User: The target is ubiquinone biosynthesis O-methyltransferase from Pseudomonadota.

Target sequence: MVHEPDNKDQRSFYDAAYGTAGFGAQRLFPNEELCRFMGRNFFPVAQETRGTVKILETGCGSGANLWMIAKQGFDAYGIDLSAEGIALCKAMLDHYETKATLNVGDMTQTGYAADYFDAVVDVFSSNCLTRNDGAHFLAEVARILKPGGKFFSYFPSKSSDTWTKPNHPDPDFKQRLDEDTLNGLHRIDGPFQGNNYAFRFLDPDGYDAMLEAAGLKTTHCELSGRTYRGREEYFEFLVIEASKP

Starting minibinder: SRSDRIDKDLREMFKAALGPAFDEFLKVVDEYEGPELAAAIKEVLVDNGFDDDEAEAFVRFFSSSR

Predicted starting complex, target first:
């Protein structure tokens, strides 16, 4: 039996995780590479003008990244498919005594006007889209970014053991759905244990090509990797920054 | 000092996260090392109103970041 992932499968997994675990199941603090991206591009902006800088996090989840963006004084926006995730995000923002504009919605079709955001940030979220939907996402990013606007992505690398040696116990989830996408993935522990949705990986050249096709220009690319389980597993991320010409 | 070597962008995030506990956190980073540092950071956070789970999560985050 072949399991075919879709947005409903992803939504069901995240809704269940947020609904049963609350804050205890998610990250409480922002991604460090996102903090460095903010430092390079936005922390130099004078405090009194930060409120005019519009920054969207796509796939904002429970708000571990978004609260930091908002707390730093930026006009923060978050979008996520999970209503339960958005409810937790509101609670996270309240905890840090800050606010953002939150929407339950699809990152490939956000509903925002063209040329609206100074930045769009994707922290380990758009990898849940297949290659085609990922292309639609990047086209949407390009549309809603202002000229000169910045895109940040923290994204799984094809150098990860999960990509090179997929070992999901159910054969239906070990299939490659397209040249970048596994049908699901299995990890013995850590995040995404028992994952049953599409999981996409790229290498630097592959991500650069998708960005170029959407009209975005890669301006920064680094690799961030670590080992797990006593060096039995290696997992790597691409750290990508791009701009809209 | 060791607290001066914290990445400048992470330092801004730690300041936002810790609020009034931030200055004491910096003193602890300068004063302690190794396993004693982790314990001292947790104590600062708990003494400043963070619950045990939050304090433990912060310690793990700080230890894994540069």
């Amino acid at each position: 039996m072949v399991h075919e992932p879709d947005n409903k499968d992803q939504r069901s997994f995240y809704d269940a995780a947020y609904g049963t675990a609350g804050f205890g199941a998610q990250r409480l603090f922002p991604n460090e590479e996102l903090c460095r991206f903010m430092g390079r591009n936005f922390f130099p902006v004078a405090q009194e003008t930060r409120g005019t800088v519009k920054i969207l996090e796509t796939g904002c989840g429970s708000g571990a990244n978004l609260w930091m963006i908002a707390k730093q004084g930026f006009d923060a926006y978050g979008i996520d498919l999970s209503a339960e995730g958005i409810a937790l995000c509101k609670a996270m923002l309240d905890h840090y005594e800050t606010k953002a504009t939150l929407n339950v919605g699809d990152m490939t079709q956000t509903g925002y006007a063209a040329d609206y955001f100074d930045a769009v940030v994707d922290v380990f979220s758009s990898n849940c889209l297949t290659r085609n939907d990922g292309a639609h996402f990047l086209a949407e990013v390009a549309r809603i970014l202002k000229p000169g606007g910045k895109f940040f992505s923290y994204f799984p690398s094809k150098s990860s053991d999960t990509w090179t040696k997929p070992n999901h116990p159910d054969p239906d989830f070990k299939q490659r759905l397209d040249e970048d996408t596994l049908n699901g993935l299995h990890r013995i522990d850590g995040p995404f244990q028992g994952n049953n949705y599409a999981f996409r990986f790229l290498d630097p050249d592959g991500y650069d090509a998708m960005l170029e096709a959407a009209g975005l220009k890669t301006t920064h690319c680094e690799l961030s990797g670590r080992t797990y389980r006593g060096r039995e597993e290696y997992f790597e991320f691409l750290v990508i920054e791009a701009s809209k010409p | 000092s060791r607290s001066d070597r914290i990445d400048k962008d992470l330092r801004e995030m730690f300041k936002a996260a810790l609020g009034p506990a931030f200055d004491e956190f910096l003193k602890v980073v300068d004063e302690y090392e190794g396993p004693e540092l982790a314990a001292a950071i947790k104590e600062v956070l708990v003494d400043n109103g963070f619950d045990d789970d939050e304090a433990e999560a912060f310690v793990r985050f700080f230890s894994s970041s540069r």

Model: The structures and binding effects here are all predictions, not measurements, and may be mistaken.

User: The first round makes p.Glu12Tyr, p.Ala17Phe, p.Ala57Ser and p.Ser65Leu in the binder. On the target, Glu12 contacts Phe43 and Gln72, Ala17 meets Trp67, Ala57 grazes Leu28 and Phe29, and Ser65 grazes Glu32. What happens?

Model: The variant scores far below the starting design, which remains the current lead. No reliable complex emerges. Bulkier side chains may crowd the interface, but no single substitution can be blamed.

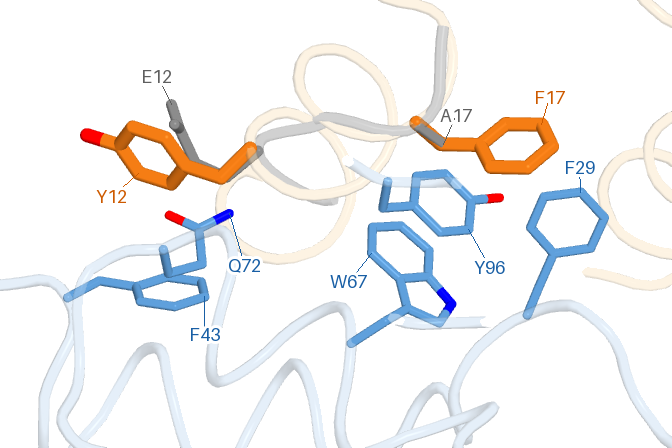
Binder p.Ala17Phe and p.Glu12Tyr are overlaid on the starting structure near target Phe43, Trp67 and Gln72, with old side chains gray, new ones orange and target residues blue. Throughout, dashed lines are the polar contacts of just the one model drawn; a bond that most other predictions lack is treated as absent in the text.

User: What about p.Leu10Phe, p.Ala16Gly, p.Ala17Asn and p.Arg66Gln? Leu10 rests against target Glu32 and Cys35, Ala17 against Trp67. Ala16 skims Trp67, Lys71, Gln72 and Tyr96, while Arg66 has no lasting partner.

Model: This comes out far behind in the prediction, with its placement uncertain. Glycine may loosen the binder's first helix, and asparagine may be too polar for the target's tryptophan.

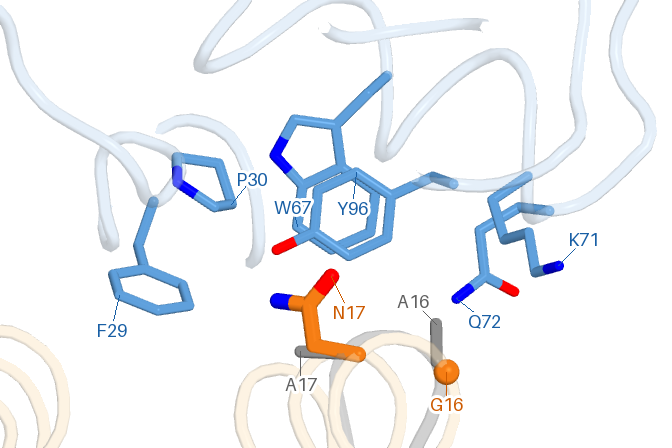
Binder p.Ala17Asn and p.Ala16Gly are overlaid near target Trp67, Lys71 and Gln72.

User: And p.Ala57Gln with p.Phe61Leu? In the binder's fourth helix, Ala57 brushes target Leu28 and Phe29, and Phe61 lies against Phe29.

Model: Predicted affinity falls sharply, and the binder finds no dependable position. Losing the contact between two aromatic rings is a plausible cause.

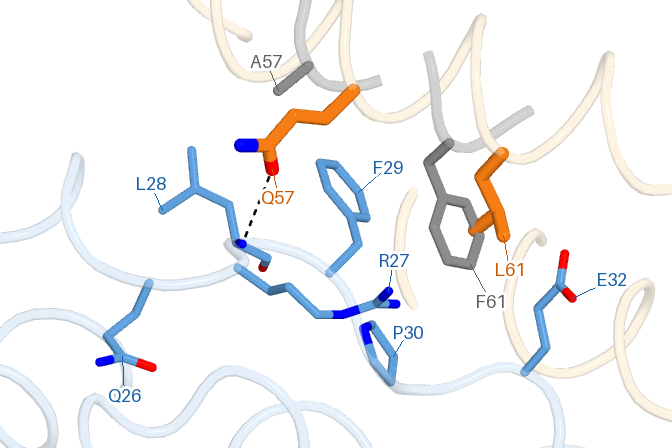
Binder p.Ala57Gln and p.Phe61Leu appear beside target Leu28, Phe29 and Pro30.

User: How do p.Glu24Gln and p.Val59Ala fare? Neither original residue consistently touches the target.

Model: They score far below the current lead, without a credible complex. The contacts don't explain this, though an effect on the binder's own fold is possible.

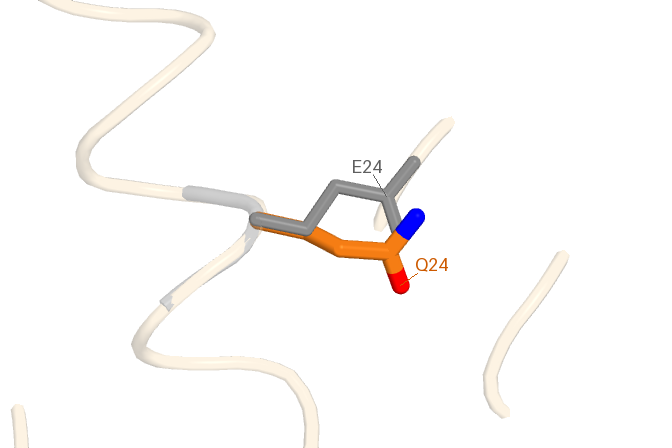
Binder p.Glu24Gln is overlaid on the starting structure, with no target residue close enough to draw.

User: Take p.Asp9Tyr, p.Leu10Phe, p.Glu12Pro and p.Ala16Asp. Asp9 leans on target Arg36, Leu10 on Glu32 and Cys35. Glu12 meets Phe43 and has a backbone hydrogen bond with Gln72, and Ala16 skims the patch around Trp67.

Model: The set comes out far behind in the prediction, and no arrangement is trustworthy. With so much changing around the start of the first helix, the cause stays open.

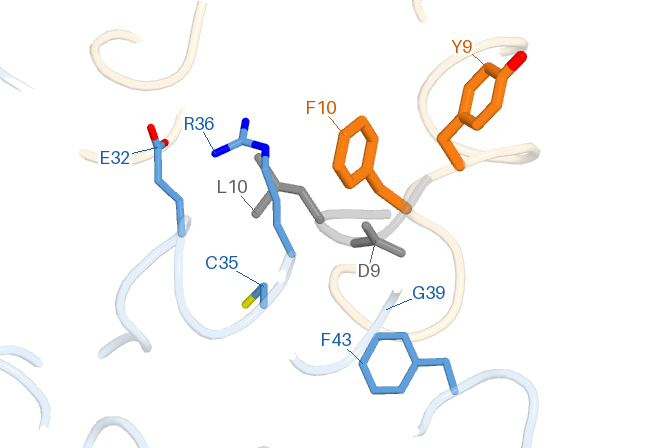
Binder p.Asp9Tyr and p.Leu10Phe are overlaid near target Cys35, Arg36 and Phe43.

User: What do p.Asp7Leu and p.Leu10Lys do? Both are in a binder loop, where Asp7 forms a salt bridge with target Arg36 and Leu10 covers Glu32 and Cys35.

Model: Predicted affinity falls steeply, leaving the complex unresolved. Leucine cannot keep the salt bridge, and lysine puts a positive charge near the target's arginine. Either could hurt.

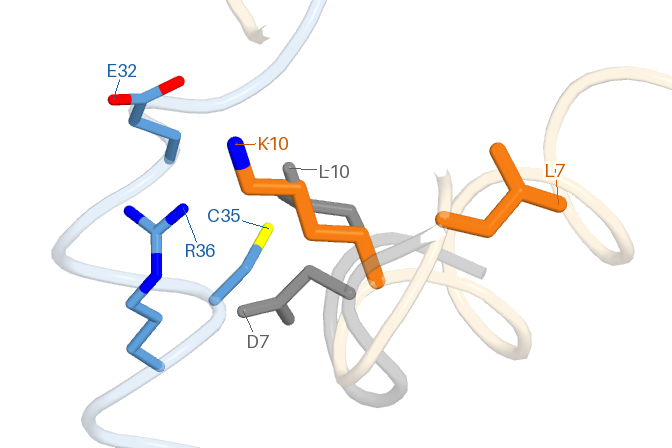
Binder p.Leu10Lys and p.Asp7Leu are overlaid near target Glu32, Cys35 and Arg36.

User: Next are p.Met13Val and p.Ala16Asp, in the first helix. Met13 nestles among target Pro30, Cys35, Trp67 and Met68. Ala16 only skims Trp67, Lys71, Gln72 and Tyr96.

Model: The pair scores far above the starting design and becomes the current lead. Val13 keeps target Pro30, Cys35 and Met68, and trades Trp67 for Phe43. Asp16 lies against Trp67 and Lys71 and hydrogen-bonds to Gln72. Compact valine probably fits the hydrophobic pocket better, while aspartate suits its polar, positively charged rim, though the credit cannot be divided.

Elsewhere, binder Ala57 gains target Phe29, Phe61 gains Pro30, and Asp9 shifts from Arg36 to Phe43. Binder Leu10 loses Glu32, and Glu12 loses Phe43.

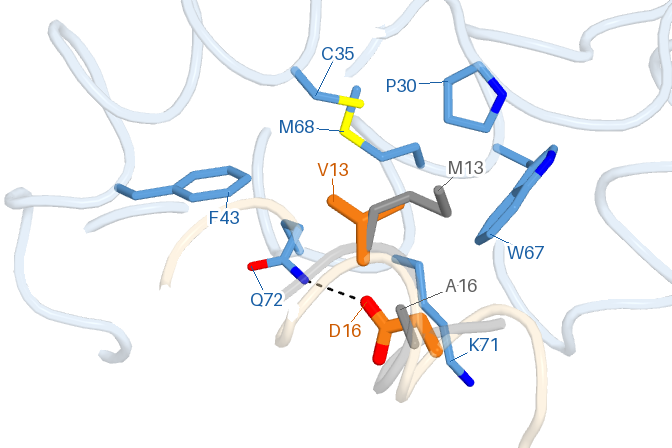
Binder p.Met13Val and p.Ala16Asp face target Cys35, Phe43, Trp67, Met68, Lys71 and Gln72.

User: What of p.Leu10Ile and p.Val13Leu? Leu10 now touches target Cys35, and Val13 sits among Pro30, Cys35, Phe43 and Met68.

Model: They come out far behind the current lead in the prediction, with no convincing placement. Both positions stay hydrophobic, so shape seems to matter. Leucine may reach too far into the pocket.

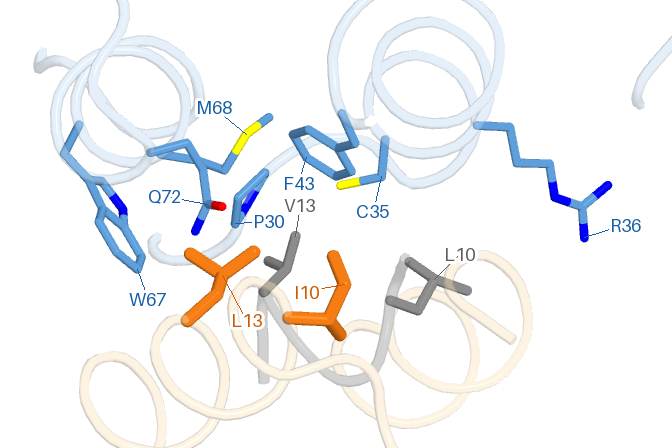
Binder p.Val13Leu and p.Leu10Ile appear near target Pro30, Cys35, Phe43 and Met68.

User: Consider p.Val13Gln, p.Phe58Met, p.Phe61Leu and p.Ser64Gly. Val13 occupies that same pocket. Both phenylalanines contact target Phe29, with Phe61 also reaching Pro30 and Glu32, and Ser64 brushes Glu32 and Arg226.

Model: Predicted affinity falls a long way, and the binding geometry is unclear. A polar amide in the pocket and the loss of aromatic rings could weaken both contacting helices at once.

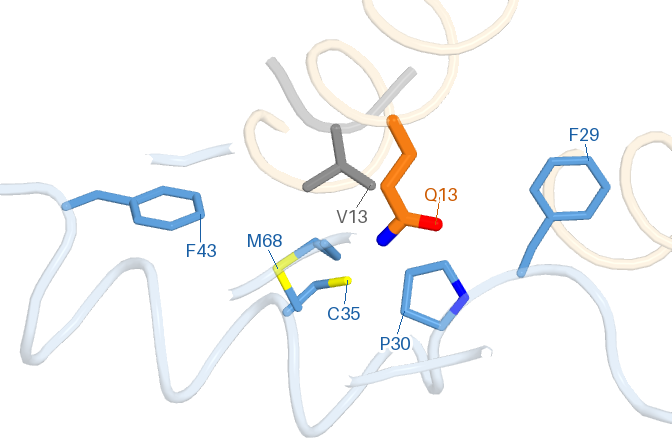
Binder p.Val13Gln is overlaid near target Pro30, Cys35, Phe43 and Met68.

User: How about p.Leu10Tyr, p.Glu54Leu, p.Ser64His and p.Ser65Lys? Leu10 meets target Cys35, Glu54 meets Leu28, Ser64 brushes Glu32 and Arg226, and Ser65 has a backbone hydrogen bond with Arg36.

Model: This scores far below the current lead and yields no reliable structure for the complex. Larger residues at the binder's tail may crowd the target helix, and lysine might repel Arg36.

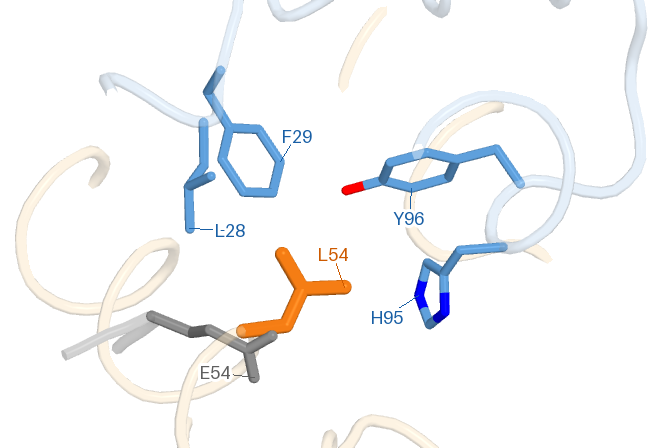
Binder p.Glu54Leu appears near target Leu28, Phe29, His95 and Tyr96.

User: And p.Asp9Glu, p.Glu12Gln, p.Ala17Glu and p.Ser65Thr? Asp9 rests on target Gly39 and Phe43, Glu12 grazes Gln72, Ala17 sits against Phe29 and Trp67, and Ser65 bonds with Arg36.

Model: Predicted affinity falls heavily, with no settled placement. The least conservative substitution puts a charge at binder position 17, against the target's aromatic rings, making it the likeliest suspect.

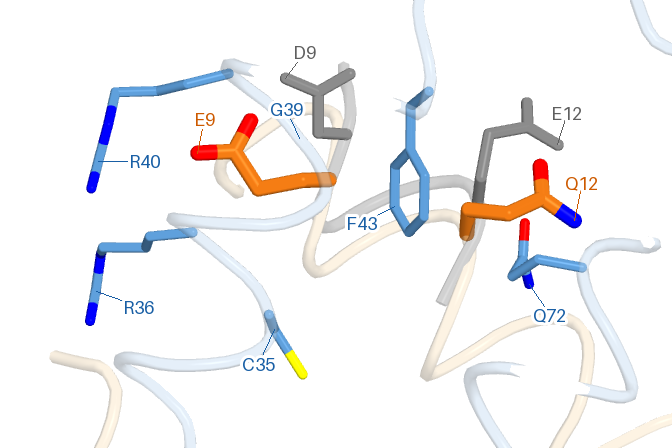
Binder p.Asp9Glu and p.Glu12Gln appear near target Gly39, Phe43 and Gln72.

User: What happens with p.Leu10Phe and p.Ser64Ala? Leu10 contacts target Cys35, while Ser64 only brushes Glu32 and Arg226.

Model: The pair comes out ahead in the prediction and becomes the current lead. Phe10 spans target Glu32, Cys35 and Arg36. Ala64 rests on Glu32 and makes a backbone hydrogen bond with Arg36. Binder Phe61 swaps Glu32 for Cys35, and Val13 loses Pro30.

The broad ring probably covers more of this target helix, and alanine may steady the binder's own. Phe10 also appears in two earlier losing variants, so any benefit seems to depend on the surrounding residues.

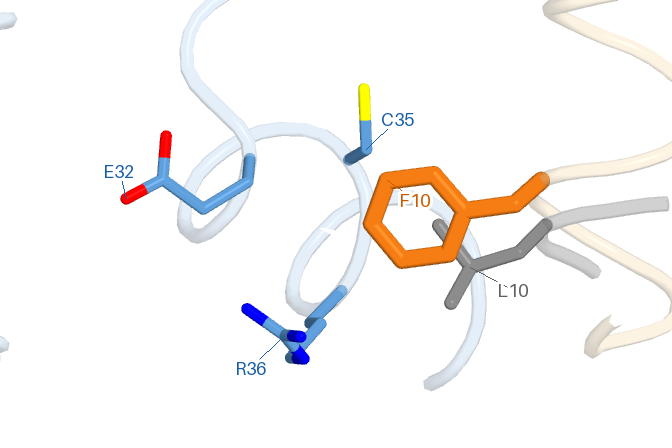
Binder p.Leu10Phe is shown with target Glu32, Cys35 and Arg36.

User: Now p.Asp51Glu and p.Asp53Leu. Asp51, in a loop, has no regular target partner, and Asp53 just grazes target Leu28.

Model: The variant scores about level with the current lead, which stays. Glu51 remains unengaged and Leu53 still only grazes Leu28, while binder Asp9 loses target Phe43. Both substituted positions seem too peripheral to matter much.

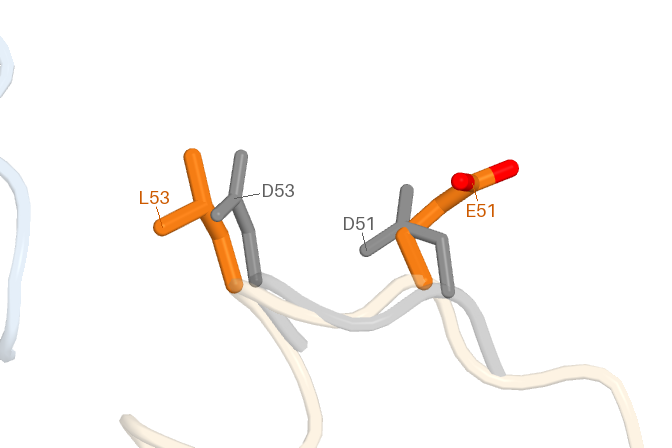
Binder p.Asp53Leu and p.Asp51Glu are shown with no target residue close enough to draw.

User: What about p.Asp9His with p.Phe61Leu? Asp9 lies on target Gly39 and Phe43, and Phe61 on Phe29, Pro30 and Cys35.

Model: Predicted affinity falls sharply, and the binder cannot be placed with confidence. Every variant with Leu61 has fared badly, which suggests the ring matters, although histidine may share the blame.

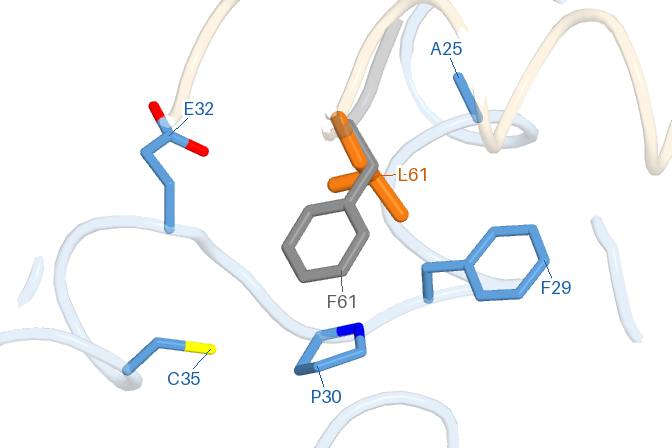
Binder p.Phe61Leu is overlaid near target Phe29, Pro30 and Cys35.

User: And p.Arg60Gln with p.Phe61Met? Arg60 makes no lasting contact, and Phe61 touches target Phe29, Pro30 and Cys35.

Model: They score far below the current lead. Gln60 has no steady partner either, and Met61 keeps target Phe29 and Pro30 but misses Cys35. A flexible chain probably fills this space less well than a flat ring.

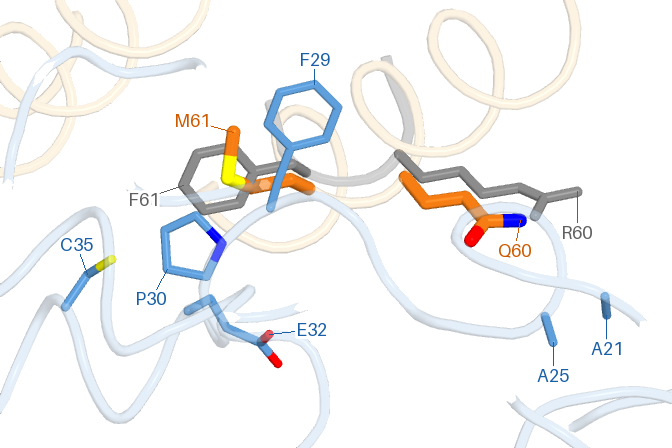
Binder p.Phe61Met and p.Arg60Gln appear near target Phe29, Pro30 and Cys35.

User: Take p.Asp9Ser, p.Glu12Pro, p.Asp53Leu and p.Ala57Gln. Asp9 contacts target Gly39 and Phe43, Glu12 grazes Gln72, Asp53 grazes Leu28, and Ala57 rests on Phe29.

Model: Predicted affinity rises, making this the current lead. Gln57 hydrogen-bonds to the backbone of target Gln26 and Leu28 and lies against Leu28 and Phe29. Pro12 meets Phe43, and Val13 regains Pro30. Ser9 only skims the stretch from Cys35 to Phe43, and Leu53 has no steady contact.

Glutamine's amide suits a loop with exposed backbone, and proline is often tolerated near a helix's start. Neither is tested alone, and both appear in earlier losing sets, so context probably matters.

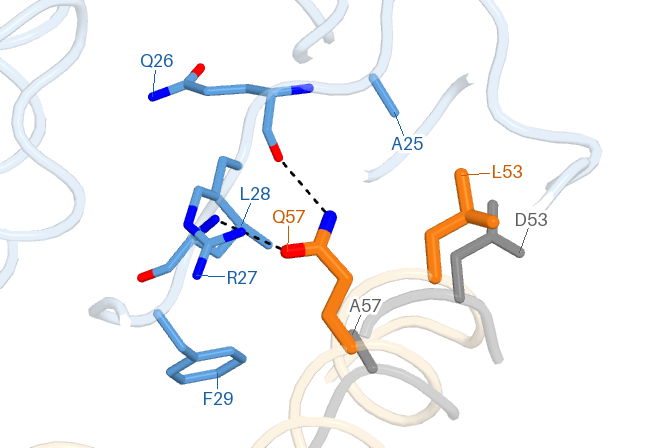
Binder p.Ala57Gln and p.Asp53Leu appear near target Gln26, Leu28 and Phe29.

User: How do p.Val13Asn and p.Arg66Trp fare? Val13 sits among target Pro30, Cys35, Phe43 and Met68, and Arg66 brushes Arg36.

Model: They come out far behind in the prediction, without a dependable complex. Asparagine is small but polar, and burying it in that pocket is probably costly. The bulky tryptophan may contribute too.

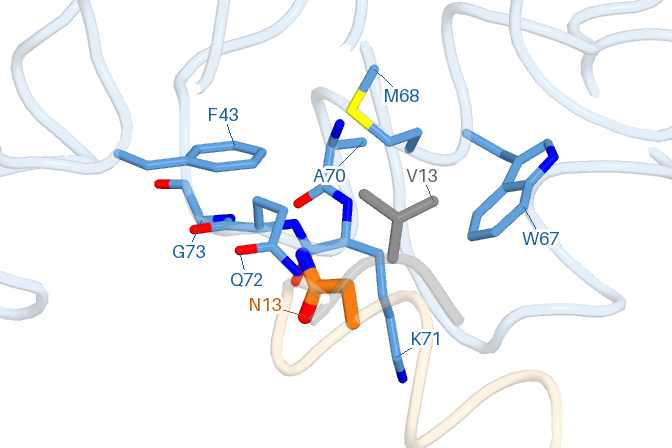
Binder p.Val13Asn is overlaid near target Phe43, Trp67 and Met68.

User: What about p.Gln57Thr and p.Phe58Val? Gln57 bonds to the backbone of target Gln26 and Leu28, and both binder residues touch Phe29.

Model: The pair scores far below the current lead. Both new residues still reach target Phe29, but the hydrogen bonds and position 57's contact with Leu28 disappear. Threonine is probably too short, and valine offers less surface than phenylalanine.

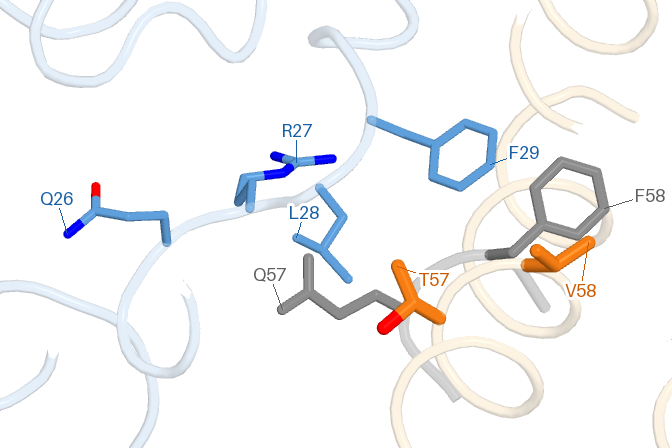
Binder p.Gln57Thr and p.Phe58Val appear beside target Gln26, Leu28 and Phe29.

User: Which design is best overall, and what does this target want?

Model: The best carries p.Asp9Ser, p.Leu10Phe, p.Glu12Pro, p.Met13Val, p.Ala16Asp, p.Asp53Leu, p.Ala57Gln and p.Ser64Ala. It comes out far ahead of the start in the prediction, with a confidently modelled interface.

Its sequence: SRSDRIDKSFRPVFKDALGPAFDEFLKVVDEYEGPELAAAIKEVLVDNGFDDLEAEQFVRFFSASR

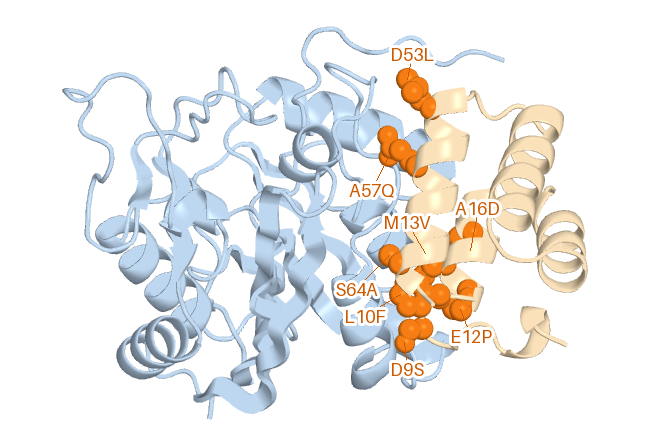
The final complex shows the target in pale blue and the binder in pale orange, with side chains that differ from the start as orange spheres.

The predictions favor a hydrophobic center with polar contacts at its edges. Binder position 13 suits compact valine, set among target Pro30, Cys35, Phe43 and Met68. Nearby, the preferred binder has Phe10 across Glu32, Cys35 and Arg36, Pro12 against Phe43, Asp16 by Lys71 and Gln72, and small Ala17 against Phe29 and Trp67.

On the binder's fourth helix, the predictions favor aromatic rings at 58 and 61 around target Phe29, and glutamine at 57 to reach the loop backbone. Glu54 rests on target Leu28, and small residues at 64 and 65 make backbone hydrogen bonds with Arg36.

They argue against longer or polar side chains at binder position 13, bulk or charge at 17, and losing the rings at 58 or 61. Since every round changes several residues, each preference remains an inference from combinations.